Interviewer: A methionine on one of the target's helices sits in the middle of this site, between nonpolar and acidic neighbors. The target is acyl carrier protein from Desulfovibrio: MSVDIKALQQALKDAGIAPANGGEWLADVPLLRQGLDSIDFPAFIALLEDRFKVSISDAEMMRLRTLNDFAAFLDGKAG

The binder is a nanobody, numbered sequentially along its chain, and it starts as: QVQLVESGGGLVQPGGSLRLSCAASGIPIGILFAGWYRQAPGKQRELVARSITSSRTDYADSVKGRFTISRDNDKSTVYLQMNSLKPEDTAVYYCNILYMDLATKDQYASWGQGTQVTVSS

Predicted structure:
């Protein structure tokens, strides 16, 4: 399964989370540097777990910084 | 960078209660995730409780209904309230946080040093 960056951007929009620049979330820039804050990060994680039917461990979360990271991670889950 | 200080452990009789604290200090941070793990001698470290959001928490089956994780973001502190303690809860308890450095926006993980909880009569 291939996870589309647009699907991840839509997930952020569905959670009510907009990038600081007022445009689209950039796929290769860390989310925390684009305006995702410490309240929004776990909210996004929870949304992804629900939408993609996955569990994300604490160790896995430490390596997830960009939308590209999240997409590659979700593709690797095979499920 | 961030120093995690665990406290509140100790020796307690079965049926007793303890409240563990894990306070973060050193630099201004935003806590992204927080969790408590435990490790008994000869066993693998296991998840006890984790807080994903203020309303979404996960607990190990063996502690559900007895343990409660909470946090006070203003004090950068994570708690574990442990009630109805049993001898099988005896372990070293570790806190783990994933945090954002508020100045750089970089994310990091840190583990506490561990605090011993011993439940015995």

How do they fit together?

Designer: That methionine is the target's M61, part of a nonpolar surface with F41, P42, I45 and M62. The binder covers this surface with L32 and F33 from CDR1, T53 from CDR2 and L98 from CDR3. Its R50 and R56 face the target's acidic E49 and D50, while more of CDR3 reaches the target's L32, R33 and R65. All structures and changes in binding here are computed, and no measurement confirms them.

Interviewer: What does the replacement G30→I do in CDR1?

Designer: It comes out behind in the prediction. The glycine only grazes the target's S38, and with isoleucine the complex has no reliable pose. The loop may need glycine's flexibility or small size.

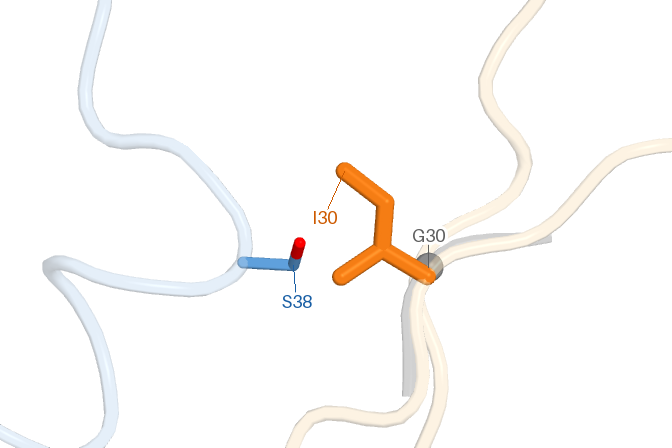
G30→I overlaid on the earlier pose near the target's S38, with the old side chain gray, the new one orange and target residues blue. In every panel, a dashed line is a polar contact in that particular model; the description keeps to bonds found in a majority of the models.

Interviewer: And F33→Y + R56→G + K105→V, one in each CDR?

Designer: That variant ranks worse and cannot be placed with confidence. Originally F33 rests on the target's P42, I45 and M61, R56 forms salt bridges with E49 and D50, and K105 lies against the target's L32 and R33. Glycine cannot reach those acids, but no single replacement can be blamed.

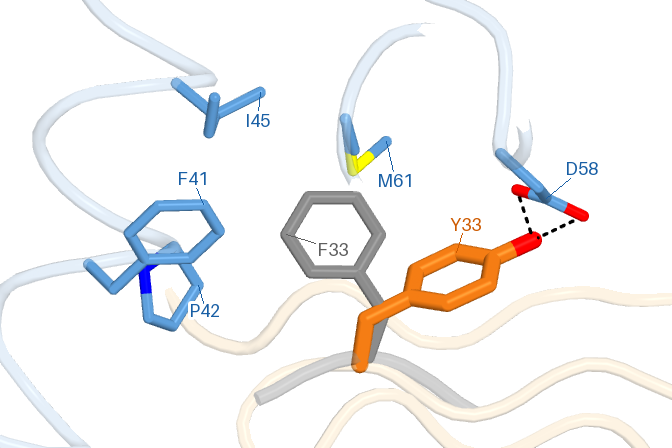
F33→Y with the target's F41, P42, I45, D58 and M61.

Interviewer: What about G30→L?

Designer: The calculation disfavors it, and again no dependable pose emerges. Both bulky replacements lose ground at a position that hardly meets the target's S38, which suggests a constraint on space or loop shape.

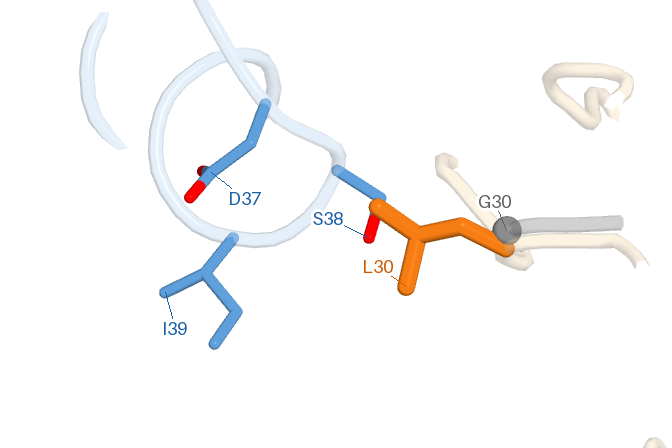
G30→L overlaid on the earlier pose, near the target's D37, S38 and I39.

Interviewer: How does L32→I + R50→W + I52→L fare?

Designer: It is predicted to bind worse, with an uncertain pose. In the starting design, the binder's L32 leans on the target's S38 and F41, and I52 skims P42, A46 and E49. R50 makes a salt bridge with E49 and a hydrogen bond to the I56 backbone. Losing its charge is a plausible cost, though the replacements are not separated.

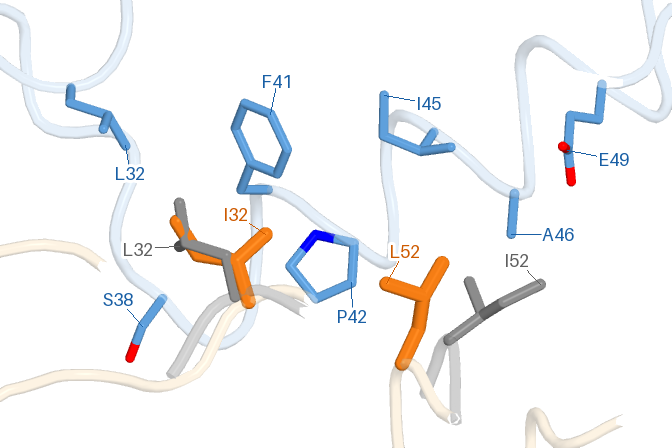
I52→L and L32→I overlaid on the earlier pose, with the target's S38, F41, P42, I45, A46 and E49.

Interviewer: And R50→M by itself?

Designer: The modelled interface deteriorates, leaving no trustworthy pose. Methionine is long and flexible, but it can neither pair with the target's E49 nor donate a side-chain hydrogen bond to the I56 backbone. I infer that this position needs arginine's polar tip.

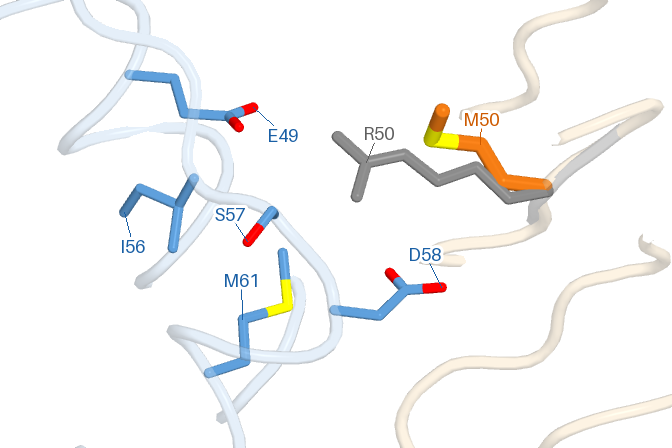
R50→M overlaid on the earlier pose, near the target's E49, I56 and D58.

Interviewer: What happens with N96→S, at the base of CDR3?

Designer: It ranks about level. The asparagine just brushes the target's D58, and serine makes no lasting contact, so there seems little to lose. The backbone of the binder's T104 gains a hydrogen bond to the target's R33, without evident benefit. The starting design remains the running best.

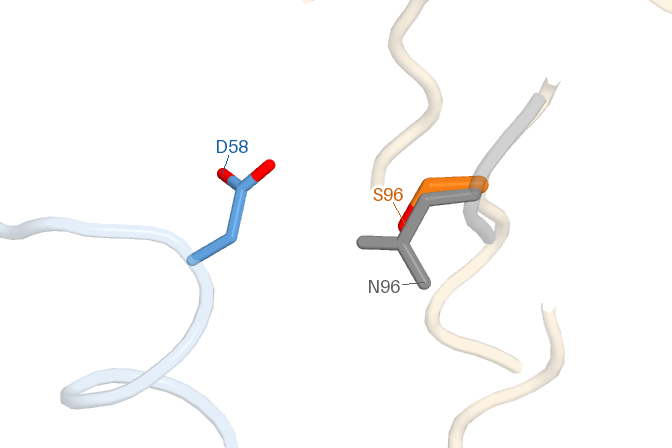
N96→S beside the target's D58.

Interviewer: What about F33→Y alone?

Designer: It comes out far ahead in the prediction and becomes the running best. Phenylalanine lies against the target's P42, I45 and M61, whereas tyrosine keeps M61 and meets D58. The binder's I52 now settles against P42 and I45, although L98 loses the target's F41 and K105 loses the target's L32.

A ring with a polar tip plausibly suits this border between methionine and aspartate, though no hydrogen bond from the tyrosine is evident. The result also points to R56→G or K105→V as the trouble in the earlier combination.

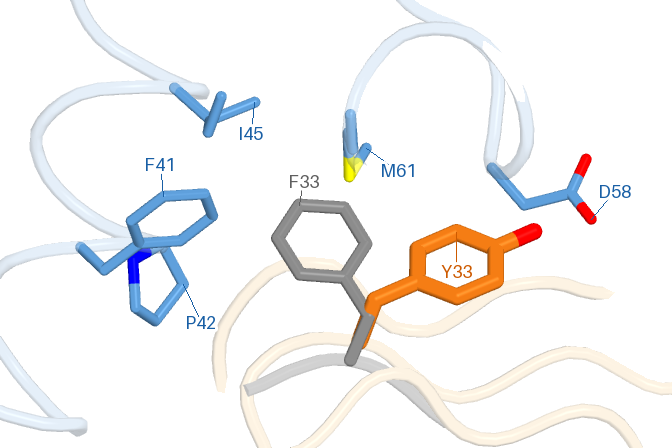
F33→Y among the target's F41, P42, I45, D58 and M61.

Interviewer: With Y33 carried forward, what does Q107→L do?

Designer: It ranks far worse, and the pose becomes unreliable. This CDR3 glutamine fits against the target's L32, F41 and R65 while hydrogen bonding to the backbone of M61 and M62. Leucine offers nonpolar bulk but no polar group, so those backbone bonds are probably what it misses.

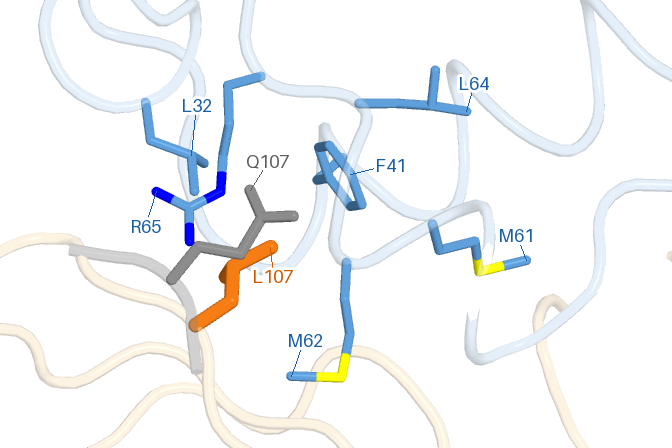
Q107→L with the target's L32, F41, M61, M62 and R65.

Interviewer: And I31→D, in CDR1?

Designer: The calculation strongly disfavors it and finds no convincing pose. The isoleucine has only a glancing contact with the target's S38, which does not explain so large a loss. It may support the loop, or a negative charge may be unwelcome near the target's D37.

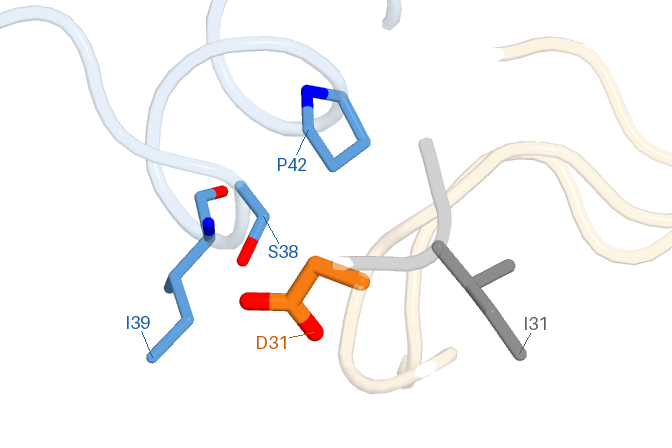
I31→D overlaid on the earlier pose, near the target's S38, I39 and P42.

Interviewer: How about R50→K + R56→G + L98→K?

Designer: That falls far behind in the prediction, with no settled placement. Lysine keeps the charge at 50 but has different reach and geometry for the target's E49 and I56 backbone. Glycine at 56 gives up A46, E49 and D50, and lysine at 98 puts a charge where leucine rests on M61 and M62. Any of these could contribute.

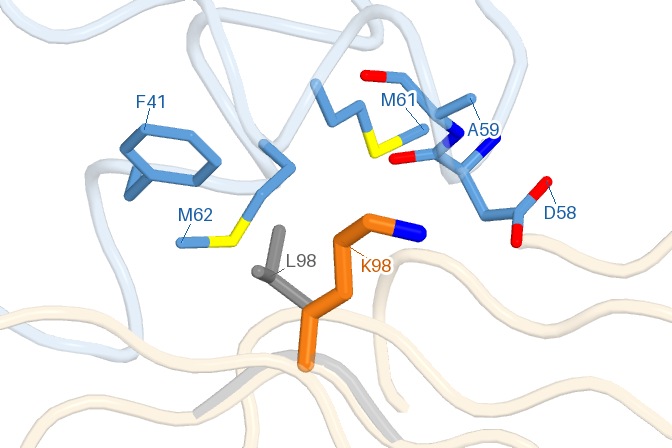
L98→K overlaid on the earlier pose, with the target's F41, D58, M61 and M62.

Interviewer: What does D106→S do in CDR3?

Designer: The modelled interface deteriorates sharply, and the pose is in doubt. The aspartate forms a salt bridge with the target's R33, which neutral serine cannot reproduce. That charge pair may help hold the loop against the target.

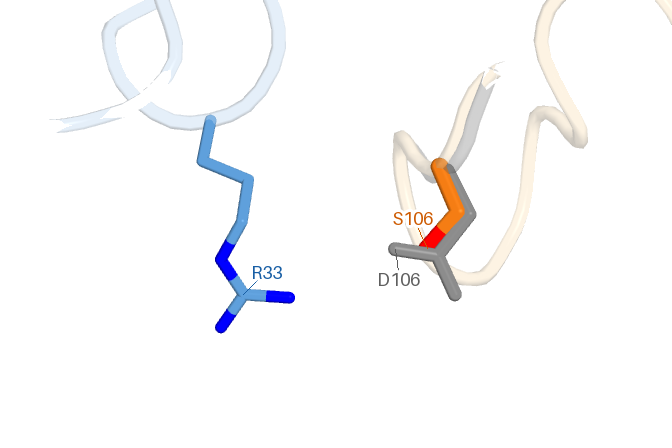
D106→S beside the target's R33.

Interviewer: And R56→N?

Designer: It is predicted to bind worse. Arginine lies along the target's A46 and E49, hydrogen bonds to the A46 backbone and pairs with E49 and D50. Asparagine keeps only a faint touch on A46 and seems too short to engage the acids. The binder's L98 regains the target's F41, but that does not compensate.

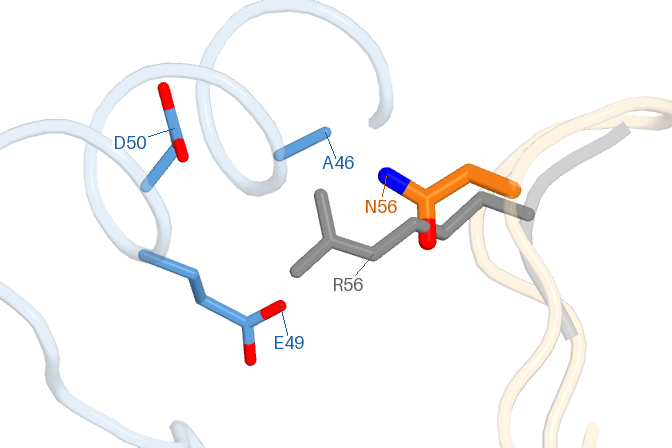
R56→N with the target's A46, E49 and D50.

Interviewer: What about T53→A, nearby in CDR2?

Designer: This variant ranks worse. Both threonine and alanine sit against the target's P42, so the contacts do not account for the difference. Threonine may cover the proline more fully or help shape the loop.

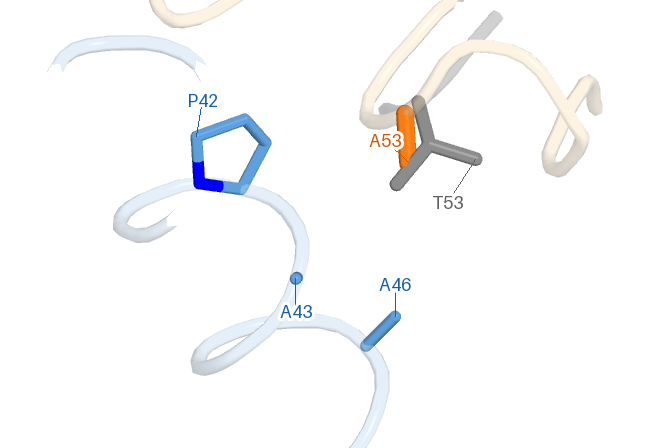
T53→A near the target's P42, A43 and A46.

Interviewer: How does I31→P + N96→K + Q107→E do?

Designer: It is heavily disfavored by the calculation, and no firm pose results. I31 and N96 only skim the target's S38 and D58, respectively, but proline could distort CDR1 and lysine adds bulk and charge. Glutamate resembles Q107 in shape, yet cannot donate hydrogen bonds to the target's backbone around M61 and M62. Their separate effects are unknown.

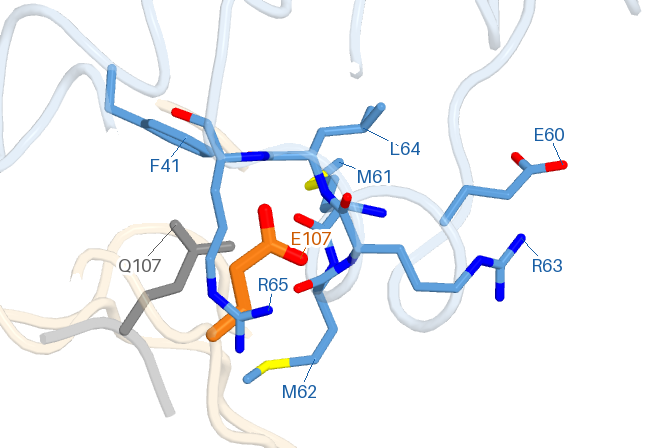
Q107→E overlaid on the earlier pose, with the target's F41, M61, M62 and R65.

Interviewer: And R56→H?

Designer: The modelled interface improves, making this the running best. Histidine gives up the salt bridges to the target's E49 and D50, but stays against A46 and hydrogen bonds to E49. The binder's R50 also gains a hydrogen bond to the target's S55, and its A109 meets M62. So salt bridges from 56 appear dispensable if the side chain still covers A46 and engages E49, which asparagine does not manage.

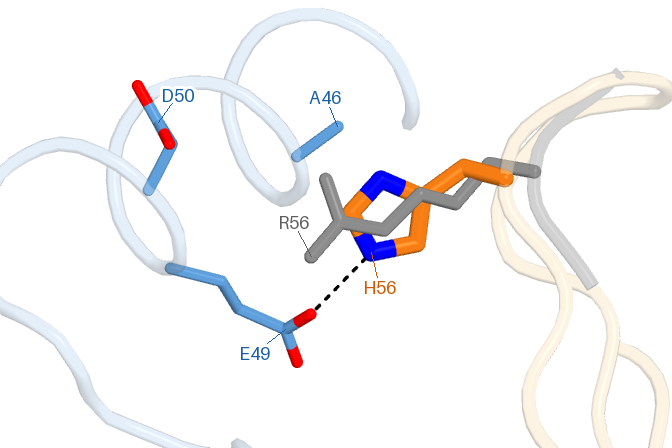
R56→H with the target's A46, E49 and D50.

Interviewer: With Y33 and H56 in place, what does K105→R do?

Designer: The prediction is essentially unchanged, so lysine stays. Lysine lies against the target's R33, while arginine contacts the target's L32 and hydrogen bonds to the backbone there and at L36. The backbone of the binder's T104 also bonds to R33, and its N96 loses the target's D58. Added hydrogen bonds need not bring a net gain, perhaps because they replace bonds to water.

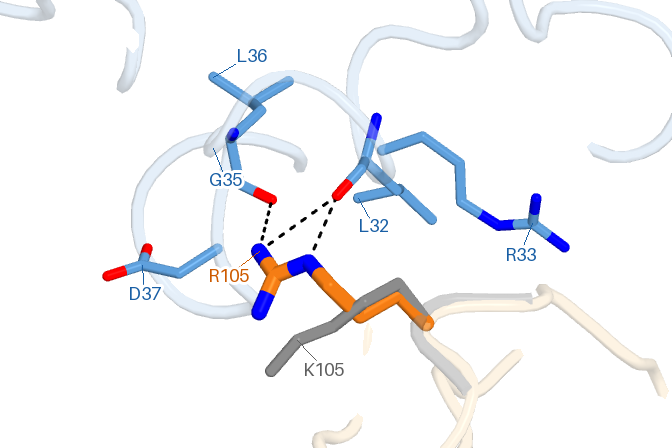
K105→R near the target's L32, R33 and L36.

Interviewer: What about I52→V?

Designer: It ranks about the same, and the running best stands. Valine is one carbon smaller but still meets the target's P42, I45 and A46, so this nonpolar patch seems to tolerate either. The binder's R50 loses its bond to the target's S55 at no clear cost.

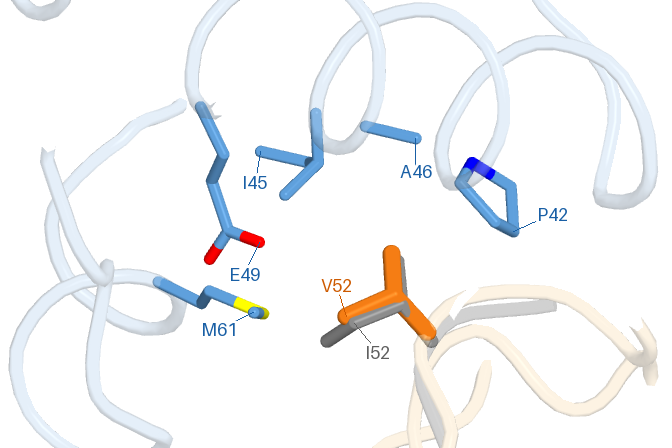
I52→V with the target's P42, I45, A46 and M61.

Interviewer: And I52→L + H56→R + N96→V?

Designer: It is favored by the calculation and becomes the running best. Leucine keeps the target's P42, I45 and A46 and also reaches M61. Arginine stays against A46 and trades histidine's hydrogen bond for salt bridges to E49 and D50. Valine touches the target's D58 more lightly than asparagine does, while the binder's framework Y37 now rests against it.

The binder's R50 loses the target's S55, but a potentially repulsive approach between the binder's own D58 and the target's E49 also disappears. No replacement can be credited alone. Since histidine outranks arginine earlier, the preference at 56 may depend on its neighbors.

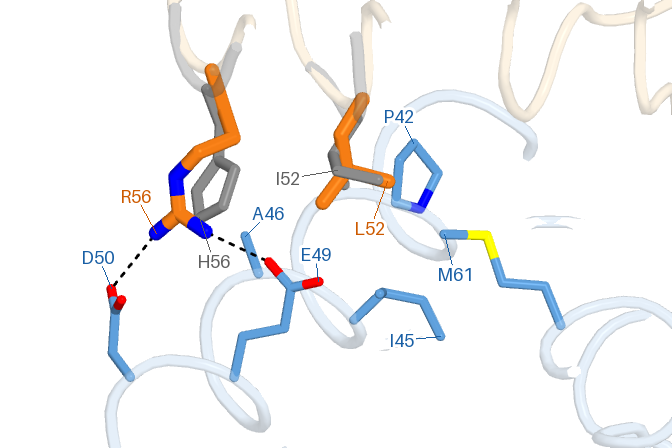
I52→L and H56→R with the target's P42, I45, A46, E49, D50 and M61.

Interviewer: Which design is best overall?

Designer: That one, which carries F33→Y + I52→L + N96→V relative to the start, with arginine restored at 56. It is predicted to bind far better than the starting design, and its modelled interface is confident. Its sequence is: QVQLVESGGGLVQPGGSLRLSCAASGIPIGILYAGWYRQAPGKQRELVARSLTSSRTDYADSVKGRFTISRDNDKSTVYLQMNSLKPEDTAVYYCVILYMDLATKDQYASWGQGTQVTVSS

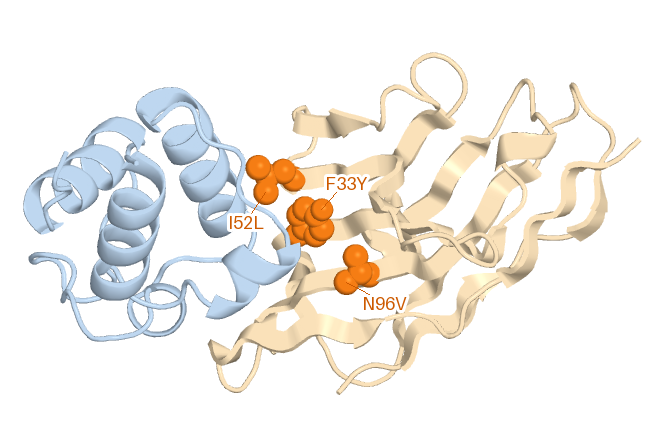
The whole final complex, with the target pale blue, the binder pale orange and side chains that differ from the start as orange spheres.

Interviewer: What does this target want from a binder?

Designer: The predictions favor nonpolar cover over its central surface, with matched polar groups around it. Tyrosine at binder position 33, against the target's M61 and D58, gives the clearest gain. Beside it belong an aliphatic side chain at 52 for P42, I45 and A46, threonine at 53 for P42, and leucine at 98 for M61 and M62.

At the edges, they favor arginine at 50 for the target's E49 and I56 backbone, and arginine or histidine at 56 for A46 and E49. CDR3 does best keeping aspartate at 106 for the target's R33 and glutamine at 107 for the backbone around M61. Position 96 tolerates serine or valine, and 105 accepts lysine or arginine.

They disfavor bulky aliphatic residues at 30, aspartate at 31, alanine at 53, a side chain at 56 that cannot engage E49, and nonpolar or uncharged substitutes that break the bonds made by the binder's R50, D106 and Q107.